User: The target is the CCL2-like lectin domain-containing protein from Rhizoctonia solani, and the binder is a 69-residue minibinder.
Target sequence: MPELYPSNGTYIIYNRVLSPNGKQLAMTFNGNGQSITATPLNAQDTKQQWVVQRYGPGRTGGSVYEIKPVENRNLEAGGSNNGTIVTIPVGSYVFSIYQHDTGYLIKNGDRRYPWALSPAAGGSSVIASSDSADEKQRWWFQPV
Starting binder: FSDEYVKAIEKAKDPEETLEQLVRYLKALKKEGLLKKYRKEAKKIIRRLKKKGVLDEEDYEYYMDFVKQ

This is the structural model for those sequences.
């Protein structure tokens, strides 16, 4: 049975939905100020590796996380004005991560906006979306 | 510096939002090197949230240790 909350570690984070040509689509770091995109999973690509850290070990605080690219730990995942998820200098961004139905949800503020692909295709930006049962809003965490 | 974060914690509408705002505050204090300066205020907030049931004992100890860095 998968953990409700991912333990601290380094992960490849990929979408529940495959690309049209059957590829797993992993969250990919593109540099300071750039959006996180989905690209075909490549376990050797350090741009697809993320440090995931949970705040609070207790039951009441169990889903609050920060996410940092392995390639530059001075950056973190954060929201943007246009709804894309970007990597920006470390500040105060945190997210909710928890297991639900067919994978993990990653949500922006107030647990309202799951991260998604739309569409599930290579090169798509990761976006904060309206909560639904759509599998493009579900992720798997593969330990590195 | 502290007032905006403390207001966000107080304005939060449910325990999950309250905790998110607490973590934003503590993370910002650490980033700016201000943990020592605001330690007493942060501890008061953590104790209040424990009393209100937002933090269980394990989380309380975690955040108290966090502010002592």
């Amino acid at each position: 049975m998968p953990e409700l909350y991912p333990s601290n570690g380094t992960y490849i984070i990929y979408n529940r939905v495959l690309s049209p040509n059957g590829k797993q689509l992993a969250m990919t770091f593109n540099g300071n100020g750039q959006s996180i995109t989905a690209t075909p999973l490549n376990a050797q690509d350090t741009k697809q590796q993320w440090v995931v850290q949970r705040y609070g070990p207790g039951r009441t605080g169990g889903s609050v996380y920060e996410i940092k690219p392995v390639e530059n730990r001075n950056l973190e995942a954060g929201g943007s004005n246009n709804g894309t998820i970007v990597t920006i200098p470390v500040g105060s961004y945190v997210f909710s991560i928890y297991q639900h139905d067919t994978g993990y949800l990653i949500k922006n503020g107030d647990r309202r906006y799951p991260w998604a692909l739309s569409p599930a295709a290579g090169g798509s930006s990761v976006i904060a979306s309206s909560d639904s049962a759509d599998e493009k809003q579900r992720w798997w965490f593969q330990p590195v | 510096f502290s007032d905006e974060y403390v207001k966000a914690i107080e304005k939060a509408k449910d325990p999950e939002e309250t905790l998110e705002q607490l973590v934003r505050y503590l993370k910002a204090l650490k980033k700016e090197g201000l943990l020592k300066k605001y330690r007493k205020e942060a501890k008061k907030i953590i104790r209040r949230l424990k009393k209100k049931g937002v933090l269980d004992e394990e989380d309380y100890e975690y955040y108290m240790d966090f502010v002592k860095q």
Nothing here has been tested at the bench: the structures, and every effect on binding, are a model's predictions. The starting binder is the first "current lead", and each mutant is compared with whichever design holds that place. First, E58T, at the start of the binder's helix 4. What does it do?

Advisor: The substitution is predicted to be tolerated, with no real change in either direction, so the current lead stays as it is. E58 touches P57 and G58 in a loop of the target, and T58 touches the same two residues. Elsewhere, the binder's K27 gains a contact with the target's Y55, while K31 loses its hydrogen bond to the backbone of V90 and D56 loses contact with G58. A negative charge at position 58 doesn't seem to be essential, since the smaller, uncharged threonine keeps the local contacts.

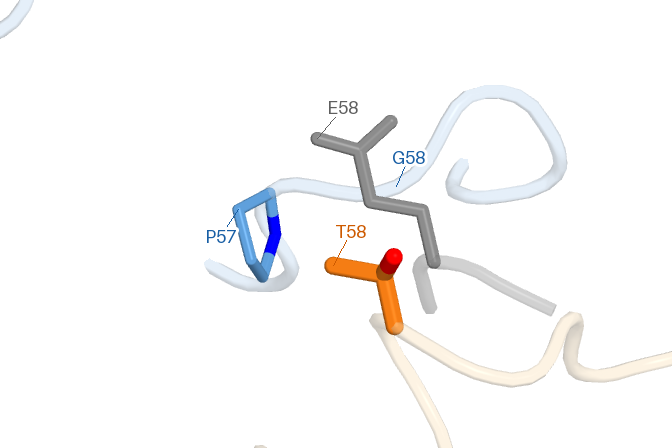
E58T in close-up, with the old side chain in gray, the new one in orange and the target's P57 and G58 in blue. Here and below, any dashes link polar atoms that lie close in one sampled model; a bond that most other predictions lack is treated as absent in the text.

User: Next is K27R, in helix 2. It keeps the positive charge. Does that make it a safe exchange?

Advisor: Not by the model: the mutant underperforms the current lead in silico and is set aside. K27 has a rich set of contacts. It forms salt bridges with the target's E66 and E76, touches G91 and S92, and hydrogen-bonds to the backbone of Y93. For R27 the model settles on no reliable placement, so there are no new contacts to compare. Since arginine is also positive, charge alone can't be what matters here; its bulkier head group may fit less well.

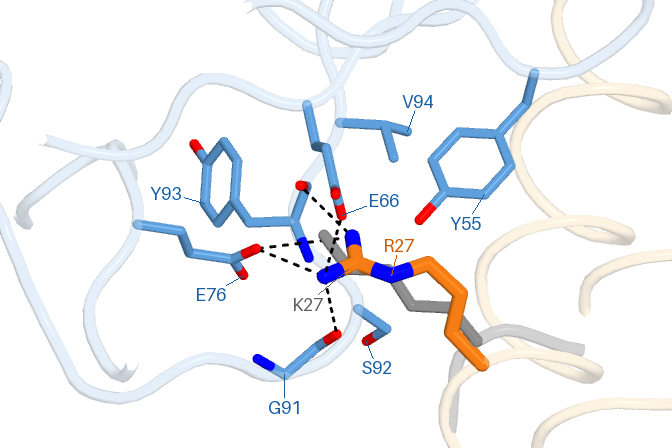
K27R in close-up, with the target's Y55, E66, E76, G91, S92, Y93 and V94.

User: Now a double substitution in helix 4, D59Q/Y62L. How does the pair fare?

Advisor: It is expected to be a weaker binder than the current lead, and neither change is kept. D59 touches the target's G56 and G58, and its side chain hydrogen-bonds to T60 and to the backbones of G58 and G61. Y62 lies against Y55, G56 and P57. The model places neither Q59 nor L62 with confidence. The pair removes a negative charge and an aromatic ring together, so the predicted loss can't be assigned to either one.

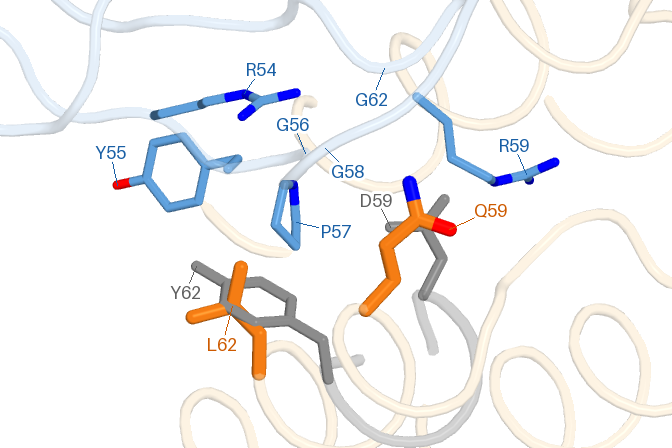
D59Q/Y62L in close-up, with the target's R54, Y55, G56, P57, G58, R59 and G62.

User: Back to helix 2 for K31H. What happens when lysine gives way to histidine?

Advisor: This mutant outperforms the current lead in silico and replaces it, so H31 is carried forward. K31 touches the target's V90 and hydrogen-bonds to its backbone. H31 gives up that hydrogen bond but touches both V90 and G91. At the other end of the interface, the binder's E16 gains a contact with G61, while D56 and E58 each lose one with G58. A plausible reading is that histidine's flat ring suits this small, uncharged patch better than lysine's flexible, charged chain.

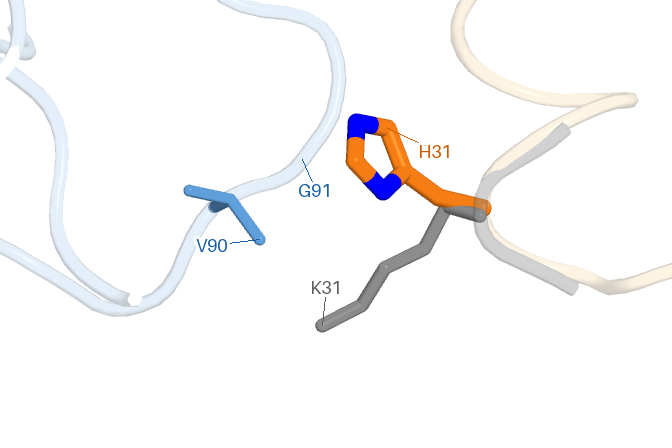
K31H in close-up, with the target's V90 and G91.

User: With H31 in place, try V23M, also in helix 2. Both residues are hydrophobic. Is that enough?

Advisor: Apparently not. The substitution is predicted to be damaging, and the current lead keeps V23. That valine touches the target's Y55 and V64, a tyrosine and a valine on neighboring strands' worth of surface that favors nonpolar company. M23 is nonpolar too, yet the model finds no dependable position for it. Because hydrophobic character is preserved, the likelier problem is methionine's longer side chain.

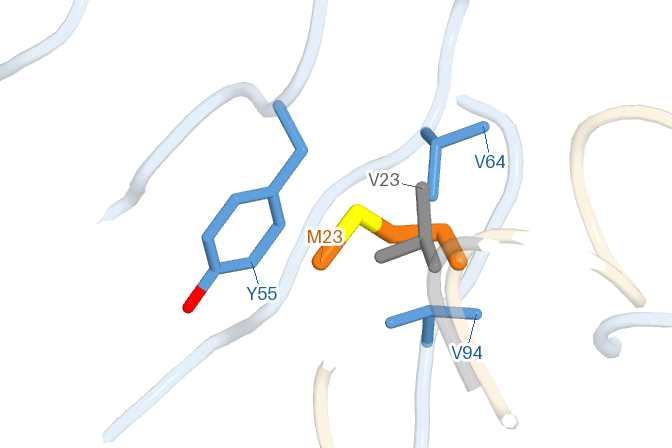
V23M in close-up, with the target's Y55, V64 and V94.

User: K27 comes up again, this time as K27S. What does the model make of a small polar residue there?

Advisor: It is far less likely to bind, by the model, and the current lead is unchanged. The lysine still has its salt bridges with the target's E66 and E76, its contacts with G91 and S92, and its hydrogen bond to the backbone of Y93. Serine has no positive charge and is much shorter, so it can't replace those salt bridges. The model gives S27 no trustworthy placement.

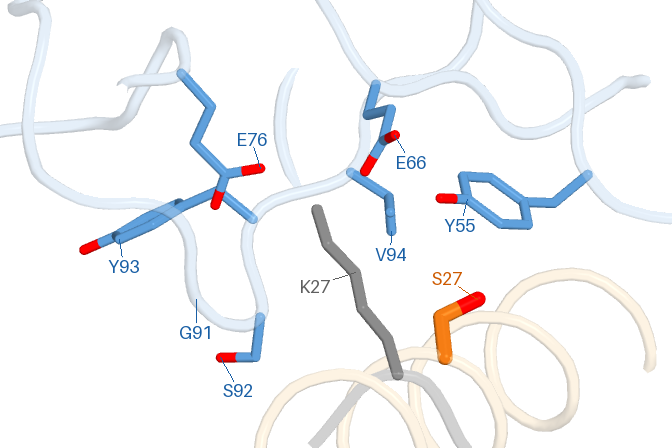
K27S in close-up, with the target's Y55, E66, E76, G91, S92, Y93 and V94.

User: In helix 4, how about Y62E, on its own this time?

Advisor: The mutant underperforms in silico and isn't adopted. Y62 touches the target's Y55, G56 and P57, a mostly uncharged surface with an aromatic ring of its own. E62 has no confident placement there. Glutamate replaces a large aromatic side chain with a smaller, charged one, which probably suits that surface poorly. Unlike the earlier D59Q/Y62L pair, this test isolates position 62, and it suggests that the tyrosine matters.

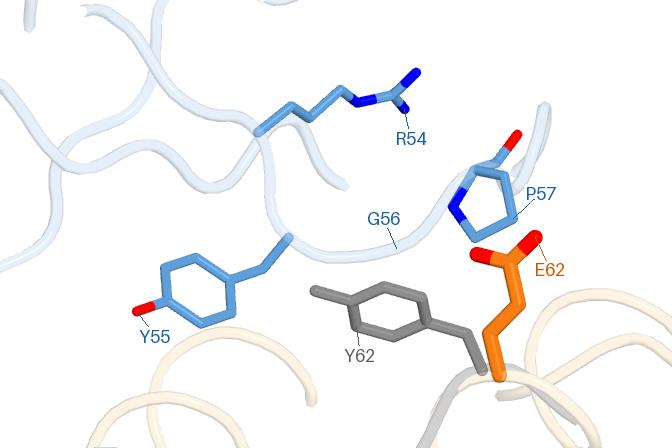
Y62E in close-up, with the mutant laid onto the earlier design's pose and the target's R54, Y55, G56 and P57 shown.

User: Here is another pair, K27Q/Y63Q, one change in helix 2 and one in helix 4. What is the verdict?

Advisor: It is expected to be a much weaker binder, and neither glutamine is kept. K27 brings the salt bridges with the target's E66 and E76 along with its other contacts, whereas Y63 has only marginal contact with Y55 and G56. Neither glutamine is placed reliably. Losing the positive charge at position 27 is a likely contributor, given how K27S fares, but this mutant doesn't separate the two changes.

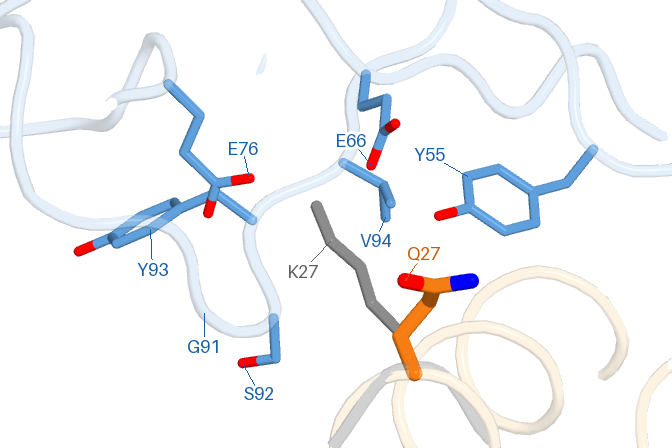
K27Q in close-up, with the mutant laid onto the earlier design's pose and the target's Y55, E66, E76, G91, S92, Y93 and V94 shown.

User: Position 23 again, with V23W. Could a large aromatic residue do more there?

Advisor: The model says no: the substitution is predicted to be damaging, and V23 stays in the current lead. The valine's partners are the target's Y55 and V64, and W23 gets no confident placement beside them. Methionine and tryptophan differ in shape, but both are larger than valine and both are predicted to do worse. That fits a site with little spare room, though the contacts don't prove it.

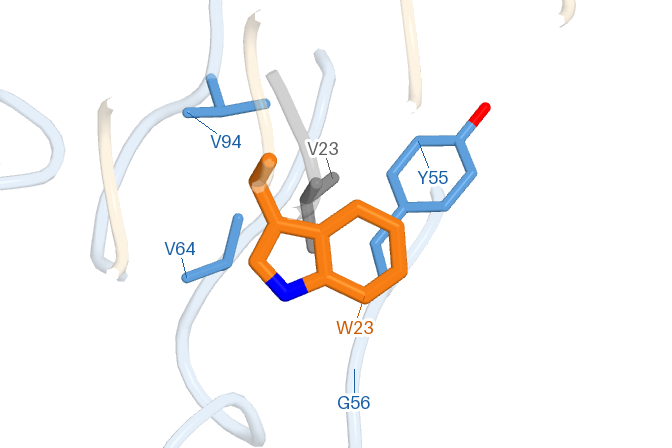
V23W in close-up, with the target's Y55, G56, V64 and V94.

User: And K27F, which puts an aromatic ring where the lysine is?

Advisor: It falls far short of the current lead in silico, so the lysine remains. Phenylalanine can't form the salt bridges that K27 makes with the target's E66 and E76, nor can its side chain hydrogen-bond to the backbone of Y93. The model has no reliable position for F27. An uncharged ring facing two acidic residues is probably a poor trade for a positive charge.

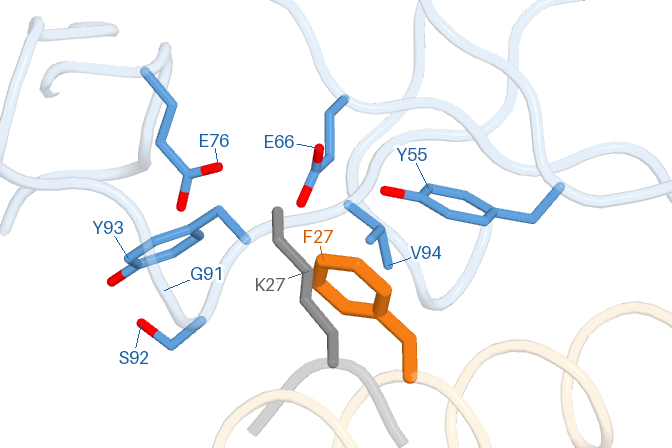
K27F in close-up, with the target's Y55, E66, E76, G91, S92, Y93 and V94.

User: Let's return to position 58, now with E58Q. Does glutamine behave like the threonine did?

Advisor: Yes, it is predicted to be tolerated, with binding about level, and the current lead keeps its glutamate. In this lead E58 forms a salt bridge with the target's R59. Q58 can't, and touches P57 instead. The neighboring D59 also loses its hydrogen bond to the backbone of G58. Two uncharged replacements now rank about even with glutamate, so the salt bridge with R59 seems to add little to the predicted binding.

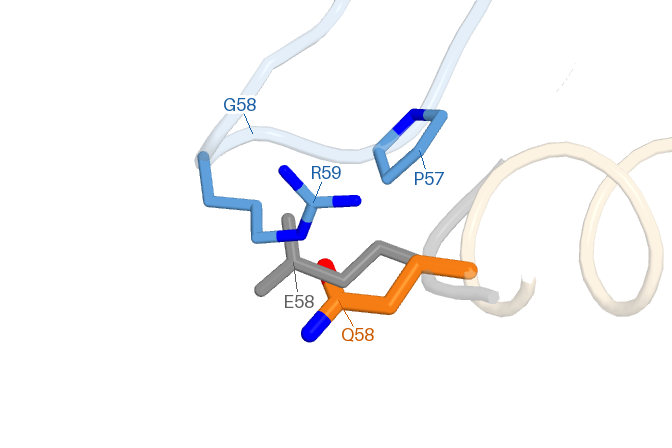
E58Q in close-up, with the target's P57, G58 and R59.

User: What about E16F/K27P, two changes within helix 2?

Advisor: This pair is far less likely to bind, by the model, and is dropped. E16 touches the target's G61 and R111 and forms a salt bridge with R111, while K27 has its usual salt bridges with E66 and E76. Neither F16 nor P27 has a confident placement. Proline is a poor fit inside a helix, so P27 may disturb more than its own contacts. Still, the two effects are tangled together, and F16 can't be judged separately.

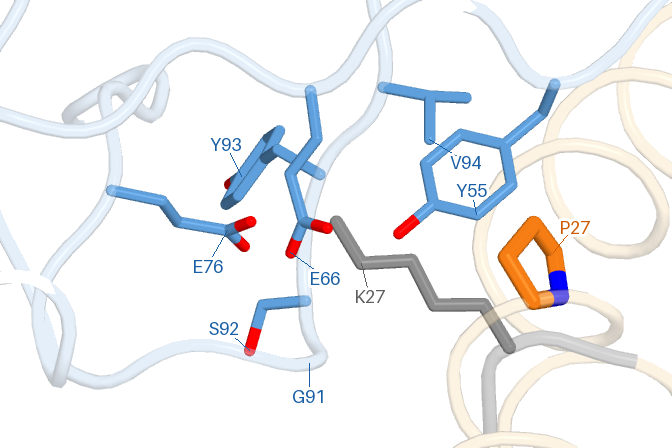
K27P in close-up, with the target's Y55, E66, E76, G91, S92, Y93 and V94.

User: Near the end of helix 4, F66W exchanges one aromatic residue for a larger one. Any effect?

Advisor: Little overall: the mutant ranks level with the current lead, which stays in place. F66 touches the target's Y55, and so does W66. Around it, R24 gains a contact with S92, E58 gains one with P57, and Y62 gains a hydrogen bond to the backbone of G56, while D59 loses its hydrogen bond to the backbone of G58. Both side chains are aromatic and hydrophobic, which probably explains why the contact with Y55 survives.

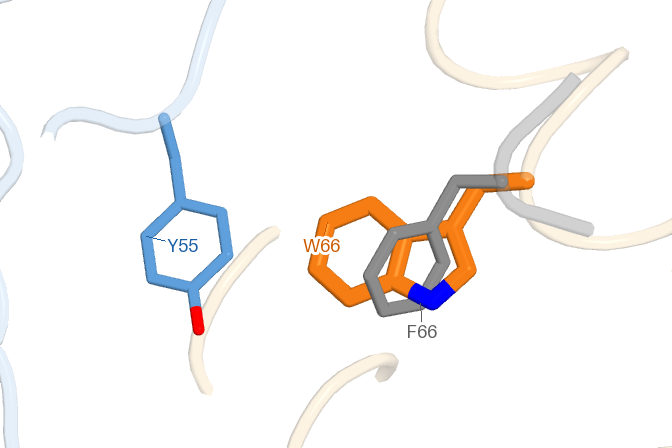
F66W in close-up, with the target's Y55.

User: V54Y is in the loop before helix 4. Does a bigger residue find something to hold?

Advisor: It doesn't appear to. The substitution is predicted to be neutral, and V54 is retained. The valine has only a slight contact with the target's T60, and Y54 makes no steady contact with the target at all. With so little at stake in either case, an unchanged prediction is no surprise.

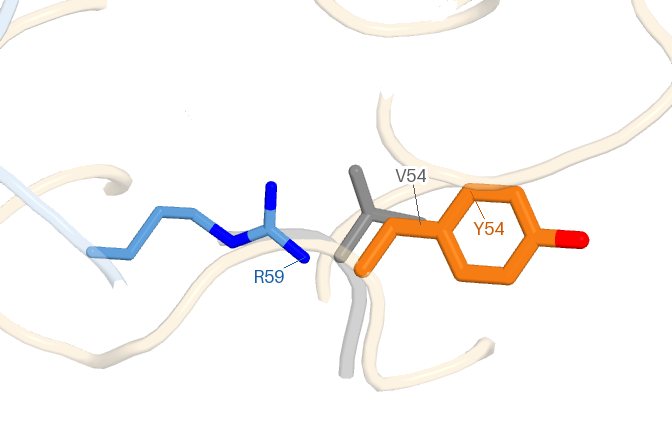
V54Y in close-up, with the target's R59.

User: Next to position 16 is E17. What does E17I do?

Advisor: It is predicted to be advantageous, and the mutant becomes the current lead, now carrying I17 and H31. E17 is only marginally in contact with the target's D110, and I17 makes no steady contact itself. The changes are nearby: the binder's T18 now touches and hydrogen-bonds to D110, and D56 regains contact with G58, while E16 loses G61. Glutamate and D110 are both negative, so removing that like charge may be what helps.

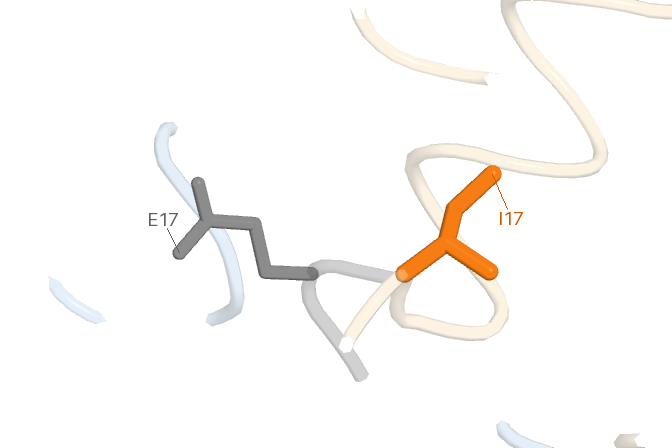
E17I in close-up, with the old binder laid onto the new pose; no target residue is close enough to be drawn.

User: On this new lead, K27M. Methionine is long like lysine but has no charge. Does length suffice?

Advisor: No, the mutant is expected to be a much weaker binder, and K27 is kept. The lysine's salt bridges with the target's E66 and E76 need a positive charge, which methionine lacks. It can't take over the side-chain hydrogen bond to the backbone of Y93 either. The model can't place M27 with confidence. A long side chain without the charge seems to be inadequate here.

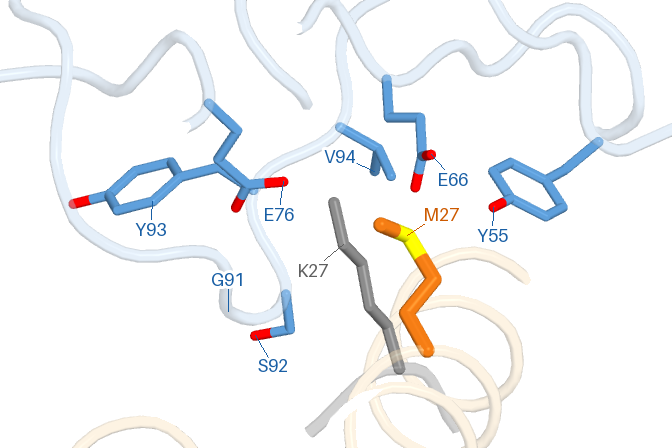
K27M in close-up, with the target's Y55, E66, E76, G91, S92, Y93 and V94.

User: K27R was tried on the starting binder. How does it look now, with I17 and H31 present?

Advisor: It underperforms again, and this time by a large margin, so the current lead doesn't change. K27 has the same partners as before: salt bridges with the target's E66 and E76, contacts with G91 and S92, and the hydrogen bond to the backbone of Y93. R27 again lacks a dependable placement. The repeat supports the idea that this site prefers lysine's particular size as well as its charge. The contacts don't show why the predicted penalty is larger on this lead.

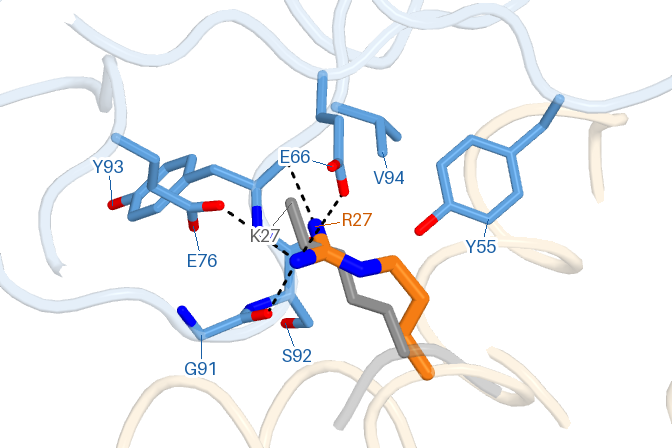
K27R on the later lead in close-up, with the target's Y55, E66, E76, G91, S92, Y93 and V94.

User: Now a pair at two separate places, E16Q in helix 2 and V54I in the loop. What is predicted?

Advisor: The double mutant outperforms the current lead in silico and takes over, so Q16 and I54 join I17 and H31. In the previous lead E16 has no steady contact with the target. Q16 touches S63 and R111, and its side chain hydrogen-bonds to R111 and to the backbone of S63. Position 54 changes little: V54 makes slight contact with T60 and G61, I54 with T60 alone.

Elsewhere, I17 now touches D110, K27 touches Y55 and H31 touches V90, while T18 loses its contact and hydrogen bond with D110 and L19 loses V64. The new contacts point toward Q16 as the more likely source of the gain, but the two substitutions are never tested apart.

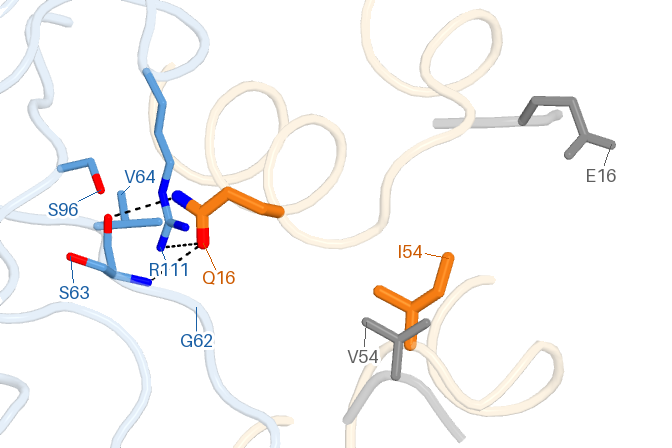
E16Q/V54I in close-up, with the old binder laid onto the new pose and the target's G62, S63, V64, S96 and R111 shown.

User: And P15R/D59E, made on that lead?

Advisor: The pair is predicted to be damaging, and neither substitution is carried forward. Position 15 has no steady contact with the target before or after. D59 touches G56 and G58 and hydrogen-bonds to the backbone of G58; E59 touches only P57. There are shifts in helix 2 as well. T18 regains its contact and hydrogen bond with D110, and L19 gains G62, but Q16 loses its hydrogen bond to the backbone of S63 and its contact with R111, and I17 loses D110. Glutamate keeps the charge of aspartate but is longer, which may account for the lost contacts at 59. The role of P15R remains open.

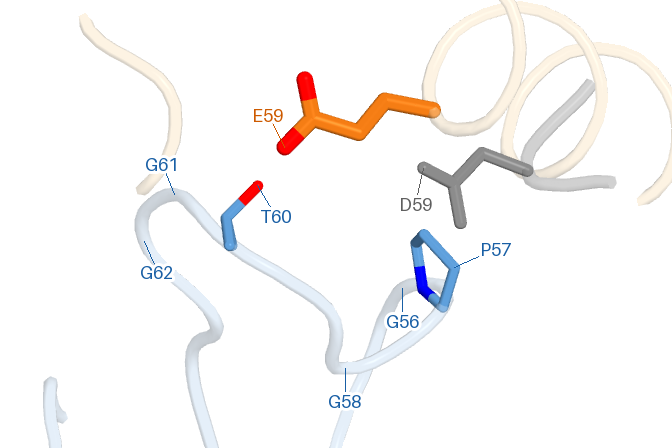
D59E in close-up, with the target's G56, P57, G58, T60, G61 and G62.

User: Which design is best overall, then?

Advisor: The E16Q/V54I mutant is, and it is predicted to be a far stronger binder than the starting design. It differs from the start by four substitutions: E16Q, E17I, K31H and V54I.
Final binder: FSDEYVKAIEKAKDPQITLEQLVRYLKALKHEGLLKKYRKEAKKIIRRLKKKGILDEEDYEYYMDFVKQ

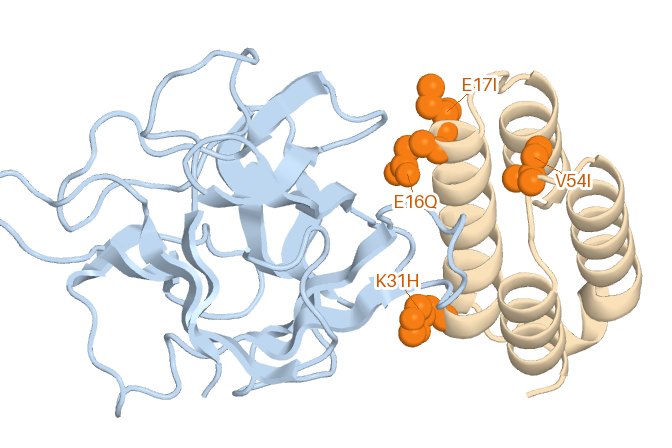
The whole final complex, with the target in pale blue, the binder in pale orange and the side chains that differ from the start as orange spheres.

User: So what does this target want from a binder?

Advisor: Above all, the predictions favor a lysine at position 27 of this binder. It answers the target's acidic E66 and E76 while also reaching G91, S92 and the backbone of Y93. Arginine, serine, phenylalanine and methionine each do worse there on their own, and the pairs containing glutamine or proline do too. Both the positive charge and the lysine's size seem to count.

Next to it, position 23 favors a compact hydrophobic residue against Y55 and V64. Valine is preferred to methionine and tryptophan, so adding bulk there is best avoided.

Helix 4 covers Y55 and the loop from G56 to G58. Position 62 favors tyrosine, and a negative charge there is predicted to hurt. Position 66 accepts either phenylalanine or tryptophan against Y55. Aspartate at 59 looks worth keeping for its contacts with the glycine-rich loop, although both of its replacements were tested alongside another change, so that advice is less certain.

Near D110 and R111, the predictions favor fewer negative charges on the binder. Isoleucine at 17 is better than glutamate. Glutamine at 16 looks promising for its hydrogen bonds with R111 and the backbone of S63, with the caveat that it arrived together with V54I. At position 31, by V90 and G91, histidine is favored over lysine.

Positions 58 and 54 are more forgiving. Threonine or glutamine can stand in for E58, and tyrosine for V54, with little predicted change. The model's overall preference is to protect K27, V23 and Y62, and to look for improvements at the edges of the interface, where positions 16, 17 and 31 lie.